# A nanobody against a DUF1566 domain-containing protein

The target, from Polaromonas sp. CF318: MTAPAYNFNGRWGEYDQNVIGAQSRTDGVANTIAMAEAGSEIALKVLHLDFDGLKDLFIPSQTQLQHAYAVAPECFEKTGWYWSSTQGSRYNAFVQHFEYGCSDWLLKASEFRVRAFRAIPL

The starting nanobody: EVQLVESGGGLVQPGGSLRLSCAASGGTISDYIMGWFRQAPGKEREFVAAIKPSVGQPAYADSVKGRFTISADNSKNTAYLQMNSLKPEDTAVYYCAKENDDDTADWGQGTLVTVSS

Backbone model:
Amino acid sequence: MTAPAYNFNGRWGEYDQNVIGAQSRTDGVANTIAMAEAGSEIALKVLHLDFDGLKDLFIPSQTQLQHAYAVAPECFEKTGWYWSSTQGSRYNAFVQHFEYGCSDWLLKASEFRVRAFRAIPL
Amino acid sequence: EVQLVESGGGLVQPGGSLRLSCAASGGTISDYIMGWFRQAPGKEREFVAAIKPSVGQPAYADSVKGRFTISADNSKNTAYLQMNSLKPEDTAVYYCAKENDDDTADWGQGTLVTVSS
Repeated sequence: MTAPAYNFNGRWGEYDQNVIGAQSRTDGVANTIAMAEAGSEIALKVLHLDFDGLKDLFIPSQTQLQHAYAVAPECFEKTGWYWSSTQGSRYNAFVQHFEYGCSDWLLKASEFRVRAFRAIPL
Repeated sequence: EVQLVESGGGLVQPGGSLRLSCAASGGTISDYIMGWFRQAPGKEREFVAAIKPSVGQPAYADSVKGRFTISADNSKNTAYLQMNSLKPEDTAVYYCAKENDDDTADWGQGTLVTVSS
């Protein structure tokens, strides 16, 4: 599900902006598109990534990021938080830590790490 | 029901400093996200800073980064906004807020900050 090992830092979005359509706990693609339409810097960056023709990248949803922790935690940096594309409220969004598997809902205007995932075609 | 009381506003010269306090009662601030917003006359209320006191994680508006510092003292159930290098454009009523689960916030009464020579 992950793209090549490329991380960057950025803000999820504006603190007091509800991004309609970015509430899915499971569909990171739909969330990322909604975030980009609302002007999210990290979503716009991820949607424009191209690794040798590998496109259709997105920011993982809550469950996609939690699944990555369960099955391949060694592929992620152990320190710091990773943004998901799942908004909790106009104030916060889901984050995952990979050292001990902690998760939280942290402030959207903060800069955290982003790791793009790829949608695998059927 | 959480009640929020702001204090520490006043008149200050440009380049000066103020420290705002937001004392909470009826709830524990480490269970919430606490924020500061401001509203100047004729303008919309705008985000200034927020903190998640359980982990001490802050966020800032671009206009105040490097000048303002938000913090929390969980033992006093109080959030703080240290405002340094104040400018006339920082003049506003400053409001403390607590995030609710339904995309609403509880607000304090506000404290006036005036930056003028």

Numbering runs sequentially along each chain, not by an antibody scheme. All structures and binding effects here are computed, and would need to be confirmed by experiment.

## The site

The target offers a strand from Asp104 to Leu107, nearby Phe112, and loops bearing Arg11, Tyr15, Arg90, Tyr91 and Ala109 to Glu111. The nanobody's CDR2 lies along the strand, while its CDR3 meets Arg90 and Tyr91. Its Ile33, Phe37, Phe47 and Ala50 gather around the target's Tyr15.

Each variant is built on and compared with the template, the best design up to that point. All mutations are in the nanobody.

## CDR3 at Arg90 and Tyr91

D103L is predicted to diminish binding. In the template, Asp103 of CDR3 rests against the target's Arg90 and hydrogen-bonds with it. The variant has no reliable pose, but leucine's side chain cannot form hydrogen bonds and probably suits this polar spot poorly.

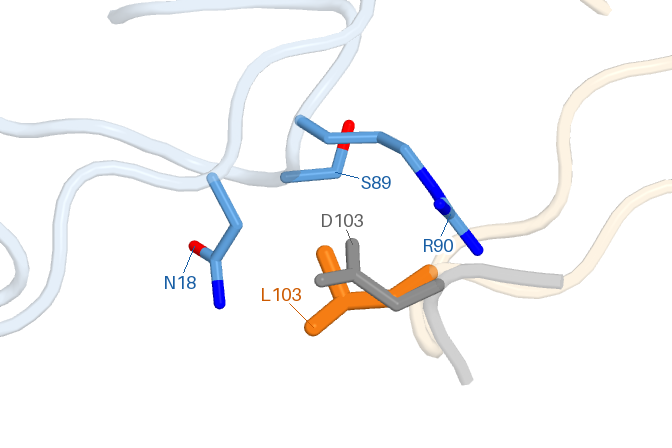
D103L, overlaid on the template's pose near the target's Asn18, Ser89 and Arg90, with the old side chain gray, the new one orange and target residues blue. The close-ups each come from a single predicted structure, whose polar contacts are dashed; only those that persist from model to model count as bonds in the text.

T104I with A105Q also gives a predicted loss. The original CDR3 residues only graze the target's Tyr91. Both replacements are larger, but the variant's placement is uncertain and the contacts do not explain the result.

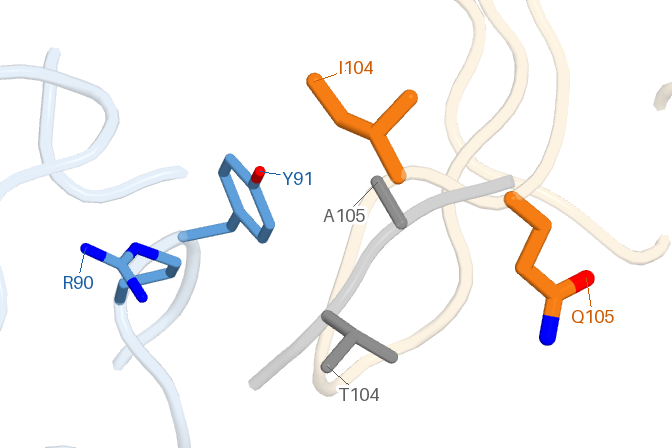
T104I and A105Q beside the target's Arg90 and Tyr91.

## CDR2 and the target strand

Together, I33V, A50V, I51V and K52G are predicted to diminish binding. The template's Ile33, in CDR1, touches the target's Tyr15 and Leu107, and Ala50 also meets Tyr15. Lys52 forms a salt bridge with the target's Asp104 and a hydrogen bond to the Trp105 backbone. No dependable pose emerges, though trimming positions 33 and 52 plausibly leaves the strand poorly covered.

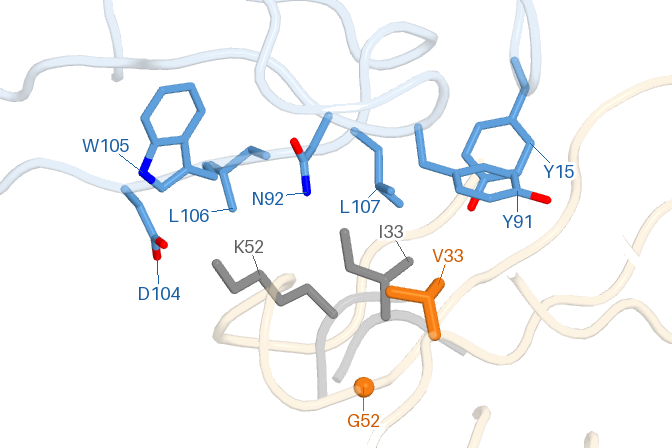
I33V and K52G with the target's Tyr15, Tyr91 and Asp104 to Leu107.

On its own, I51V brings a predicted gain and becomes the template. Either side chain merely brushes the target's Leu107, so the effect may be indirect, through a resettling of CDR2. The nanobody's Ala50 now reaches Leu107 and Ala59 leaves it, while Pro58 loses its backbone hydrogen bond to the target's Ser110.

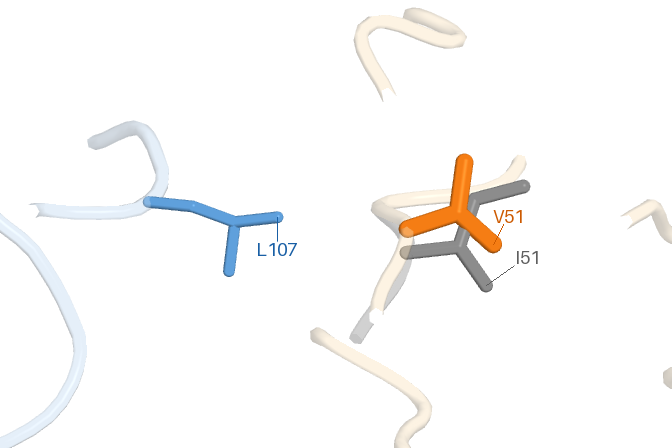
I51V near the target's Leu107.

## Across the three CDRs

A large predicted loss follows from I33V, A59G, D103E and A105V. In the template, Ile33 contacts the target's Tyr15, Tyr91 and Leu107, Ala59 meets Ala109, and Asp103 forms a salt bridge with Arg90. Glutamate keeps that charge but extends its reach, while the mutations at 33 and 59 remove nonpolar surface. With no trustworthy pose, the cause cannot be singled out.

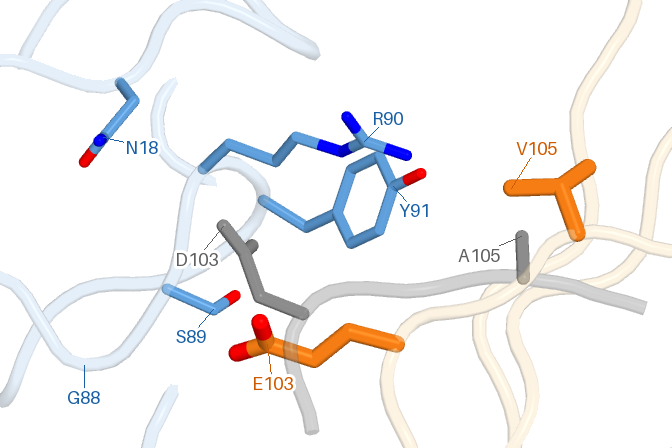
D103E and A105V near the target's Asn18 and Gly88 to Tyr91.

The combination K52I, Q57N, E99Q and D103N is predicted to boost binding and is carried forward. Position 52 trades its salt bridge with the target's Asp104 for nonpolar contact with Leu107. Where Gln57 leaned on the target's Phe112, the shorter Asn57 lies against Leu106 and Leu107 and hydrogen-bonds to the Leu107 backbone and Ser110.

In CDR3, position 99 shifts its hydrogen bonds from the target's Ser89 and Asn92 to Tyr15 and Tyr91, and Asn103 all but lets go of Arg90. The nanobody's Pro58 regains its bond to Ser110. A closer fit to the strand may outweigh the lost charge pairs, although no single mutation can take the credit.

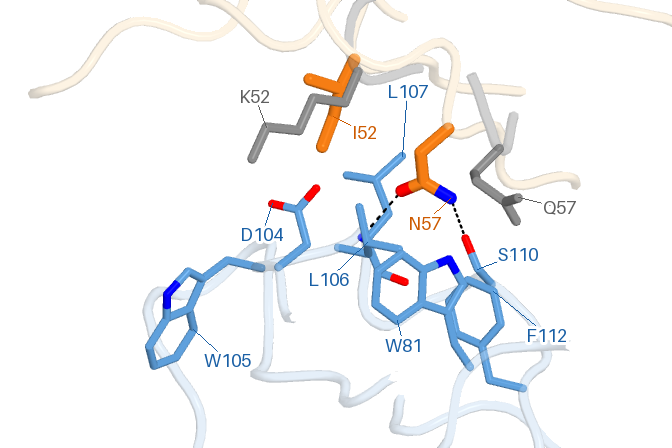
K52I and Q57N with the target's Asp104 to Leu107, Ser110 and Phe112.

I33F, V51T, I52G and N57Q are together predicted to diminish binding sharply. All four template residues touch the target's Leu107, Val51 only faintly. The variant cannot be placed reliably, perhaps because it removes the side chain at 52 while enlarging those at 33 and 57.

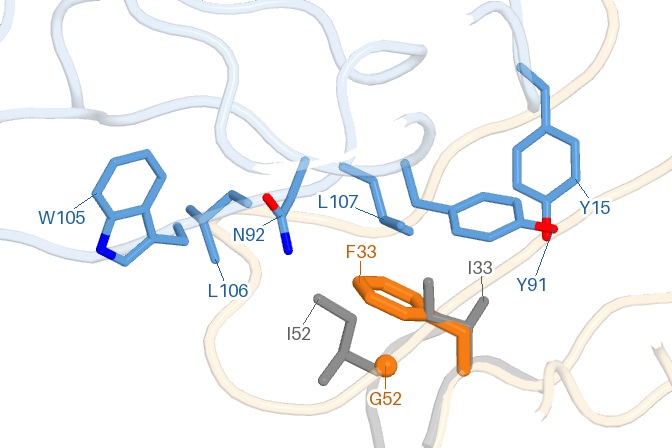
I33F and I52G on the template's pose, with the target's Tyr15, Tyr91 and Leu107.

For D101E, the result is a large predicted loss. Asp101 in CDR3 has no lasting contact with the target, and the variant's pose is unresolved, so contacts offer no explanation. The extra methylene might disturb the loop's own shape.

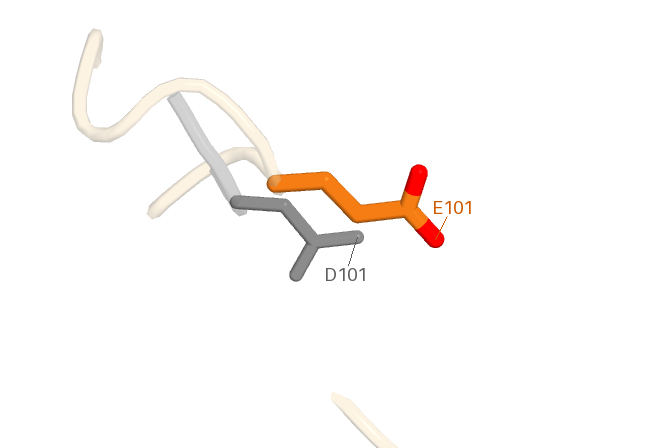
D101E on the template's pose, with no target residue close enough to draw.

I33L, V55Q, A59V and N103T likewise produce a steep predicted loss. The template's Val55 and Asn103 make only glancing contacts, whereas Ile33 and Ala59 both sit against the target's Leu107. Altered branching at 33 or added bulk at 59 could spoil that fit, but no firm pose is available to confirm it.

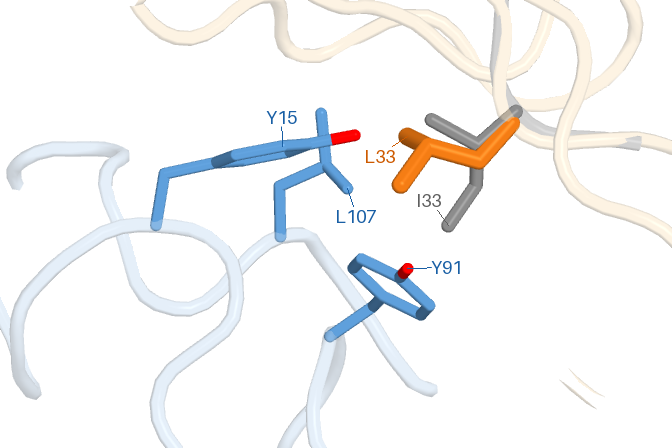
I33L on the template's pose, among the target's Tyr15, Tyr91 and Leu107.

Pairing I33F with N103H is predicted to diminish binding greatly, and again leaves the pose undefined. An aromatic ring may be too bulky for the space Ile33 fills among the target's Tyr15, Tyr91 and Leu107. Histidine beside the target's Arg90 could also contribute.

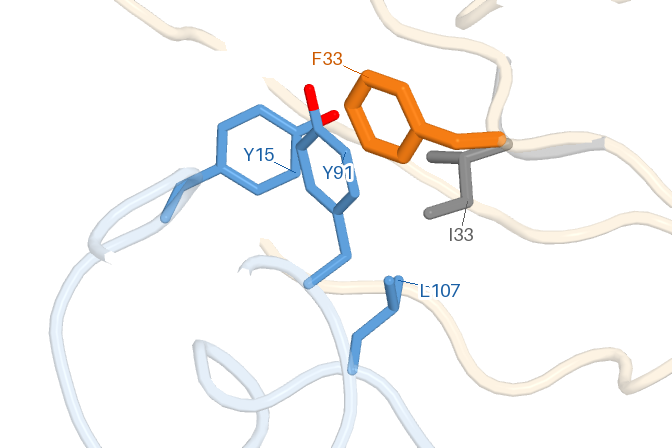
I33F on the template's pose, facing the target's Tyr15, Tyr91 and Leu107.

## CDR2 from Leu106 to Ser110

N57T alone causes a large predicted loss. The amide of Asn57 can both donate and accept hydrogen bonds, which suits the target's Leu107 backbone and Ser110. The variant has no convincing pose, and threonine's shorter, branched side chain probably cannot span those partners.

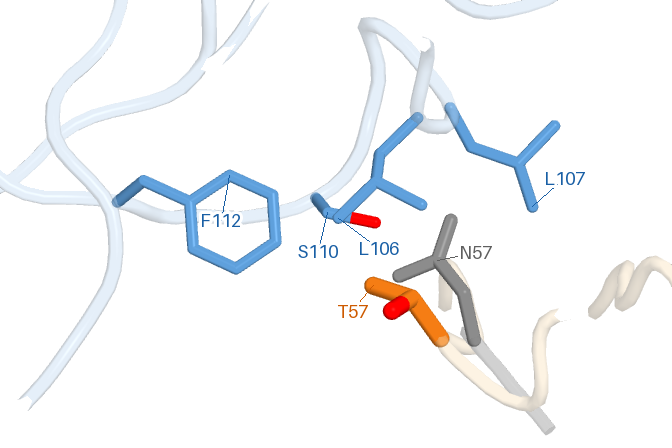
N57T on the template's pose, beside the target's Leu106, Leu107, Ser110 and Phe112.

With P58S and A59N, the predicted loss is again large. Pro58 bonds through its backbone to the target's Ser110, and Ala59 nestles against Leu107 and Ala109. The new arrangement is uncertain, but serine may loosen the backbone, and asparagine puts a larger polar group in a nonpolar spot.

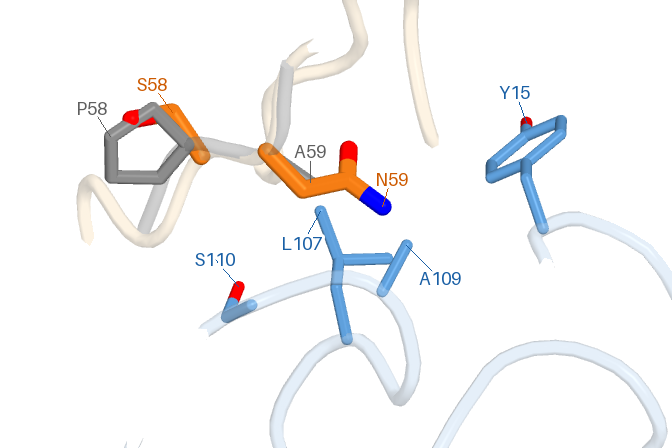
P58S and A59N on the template's pose, near the target's Leu107, Ala109 and Ser110.

I52R plus V55L is predicted to diminish binding markedly. Ile52 covers the target's Leu107, while Val55 skims Asp104 and Leu106. Arginine could in principle pair with Asp104, as lysine did, yet no credible pose results. The lost nonpolar contact or the added bulk may be responsible.

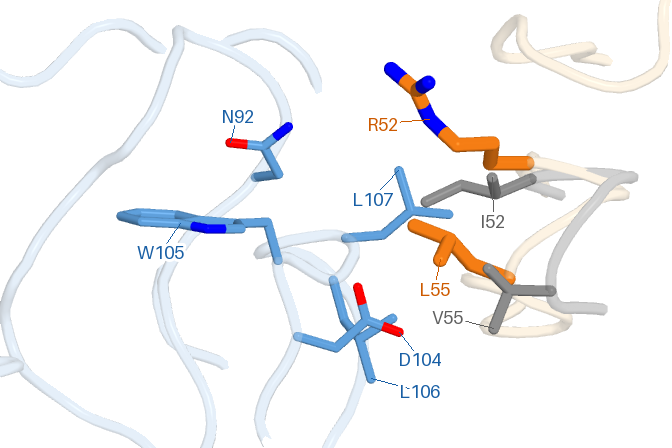
I52R and V55L on the template's pose, along the target's Asp104 to Leu107.

N57I gives a heavy predicted loss, with no settled pose. Isoleucine might seem a match for the target's Leu106 and Leu107, but its side chain cannot replace the hydrogen bonds of Asn57. Taken with the threonine result, this suggests that the position needs an amide's polarity and reach.

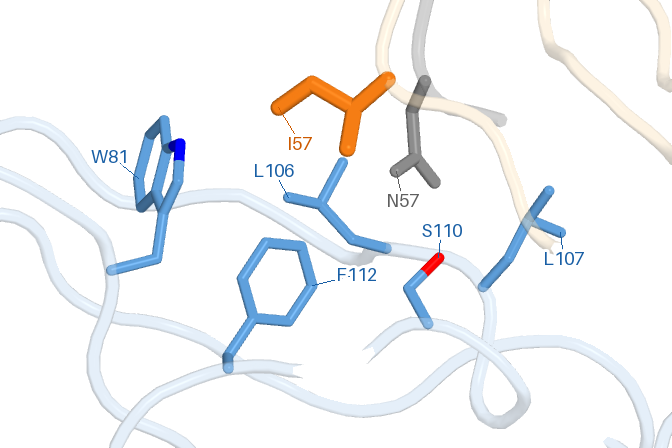
N57I with the target's Trp81, Leu106, Leu107, Ser110 and Phe112.

## Around Tyr15 and Tyr91

P58K with N103W is predicted to diminish binding. Lys58 keeps the backbone hydrogen bond to the target's Ser110, while Trp103 exchanges a faint contact with Arg90 for one with Tyr91. The nanobody's Gln99 loses its hydrogen bond to Tyr91 and Ile33 slips off Tyr15. New contacts, from Ile52 to the target's Leu106 and from Gln99 to Tyr15, apparently do not compensate.

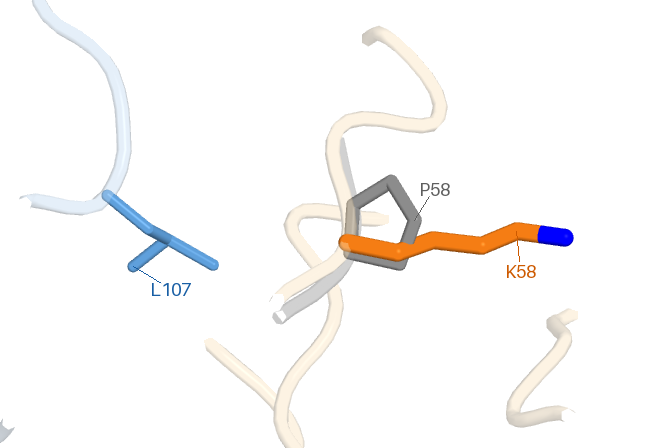
P58K near the target's Leu107.

V51I and Q99E, both returns to starting residues, yield a predicted gain and are kept. Position 51 still only brushes the target's Leu107. Glu99 retains the hydrogen bonds to the target's Tyr15 and Tyr91 and now lies against both residues, its carboxylate being a good acceptor for tyrosine hydroxyls. The nanobody's Asn103 settles against Arg90 with a hydrogen bond, although Ile33 leaves Tyr15. The CDR3 contacts may explain the gain, but the two mutations are not separated.

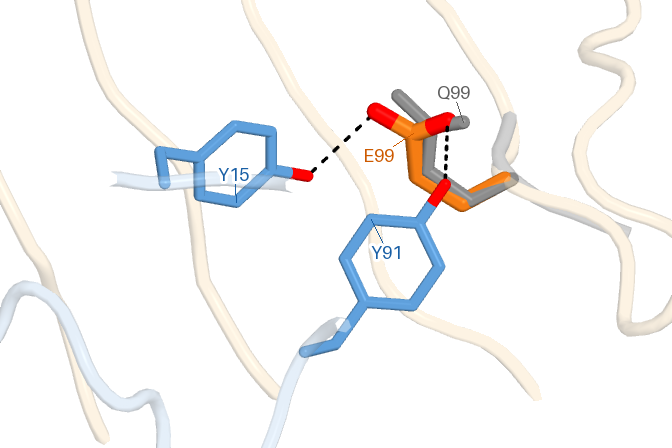
Q99E with the target's Tyr15 and Tyr91.

## The assembled interface

This variant is the best overall, with a confidently modelled interface and a large predicted gain over the start. Its net mutations are K52I, Q57N and D103N.

The final sequence: EVQLVESGGGLVQPGGSLRLSCAASGGTISDYIMGWFRQAPGKEREFVAAIIPSVGNPAYADSVKGRFTISADNSKNTAYLQMNSLKPEDTAVYYCAKENDDNTADWGQGTLVTVSS

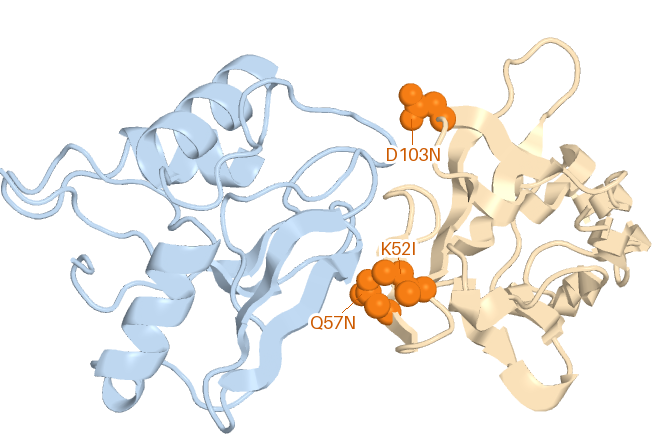
The final complex, with the target pale blue, the nanobody pale orange and side chains that differ from the start as orange spheres.

## What this target wants

The predictions favor compact nonpolar side chains around the target's Leu107, supplied by the nanobody's Ile33, Ile52 and Ala59. Beside them, Asn57 bonds to the Leu107 backbone and Ser110, supported by the backbone of Pro58.

The target's Tyr15 is enclosed by the nanobody's Phe37, Phe47 and Ala50, and shares a hydrogen-bond acceptor, Glu99, with Tyr91. The target's Arg90 appears to suit a short polar partner, Asn or Asp, at position 103. In the final model, framework Asp62 and Lys65 add salt bridges to the target's Arg11 and Glu111, though neither position is varied.

The clearest things to avoid are threonine or isoleucine at 57, leucine at 103 and glutamate at 101, each a predicted loss on its own. Replacing Ile33 or Ala59, or putting glycine or arginine at 52, also looks unfavorable, but that evidence comes only from combined mutations.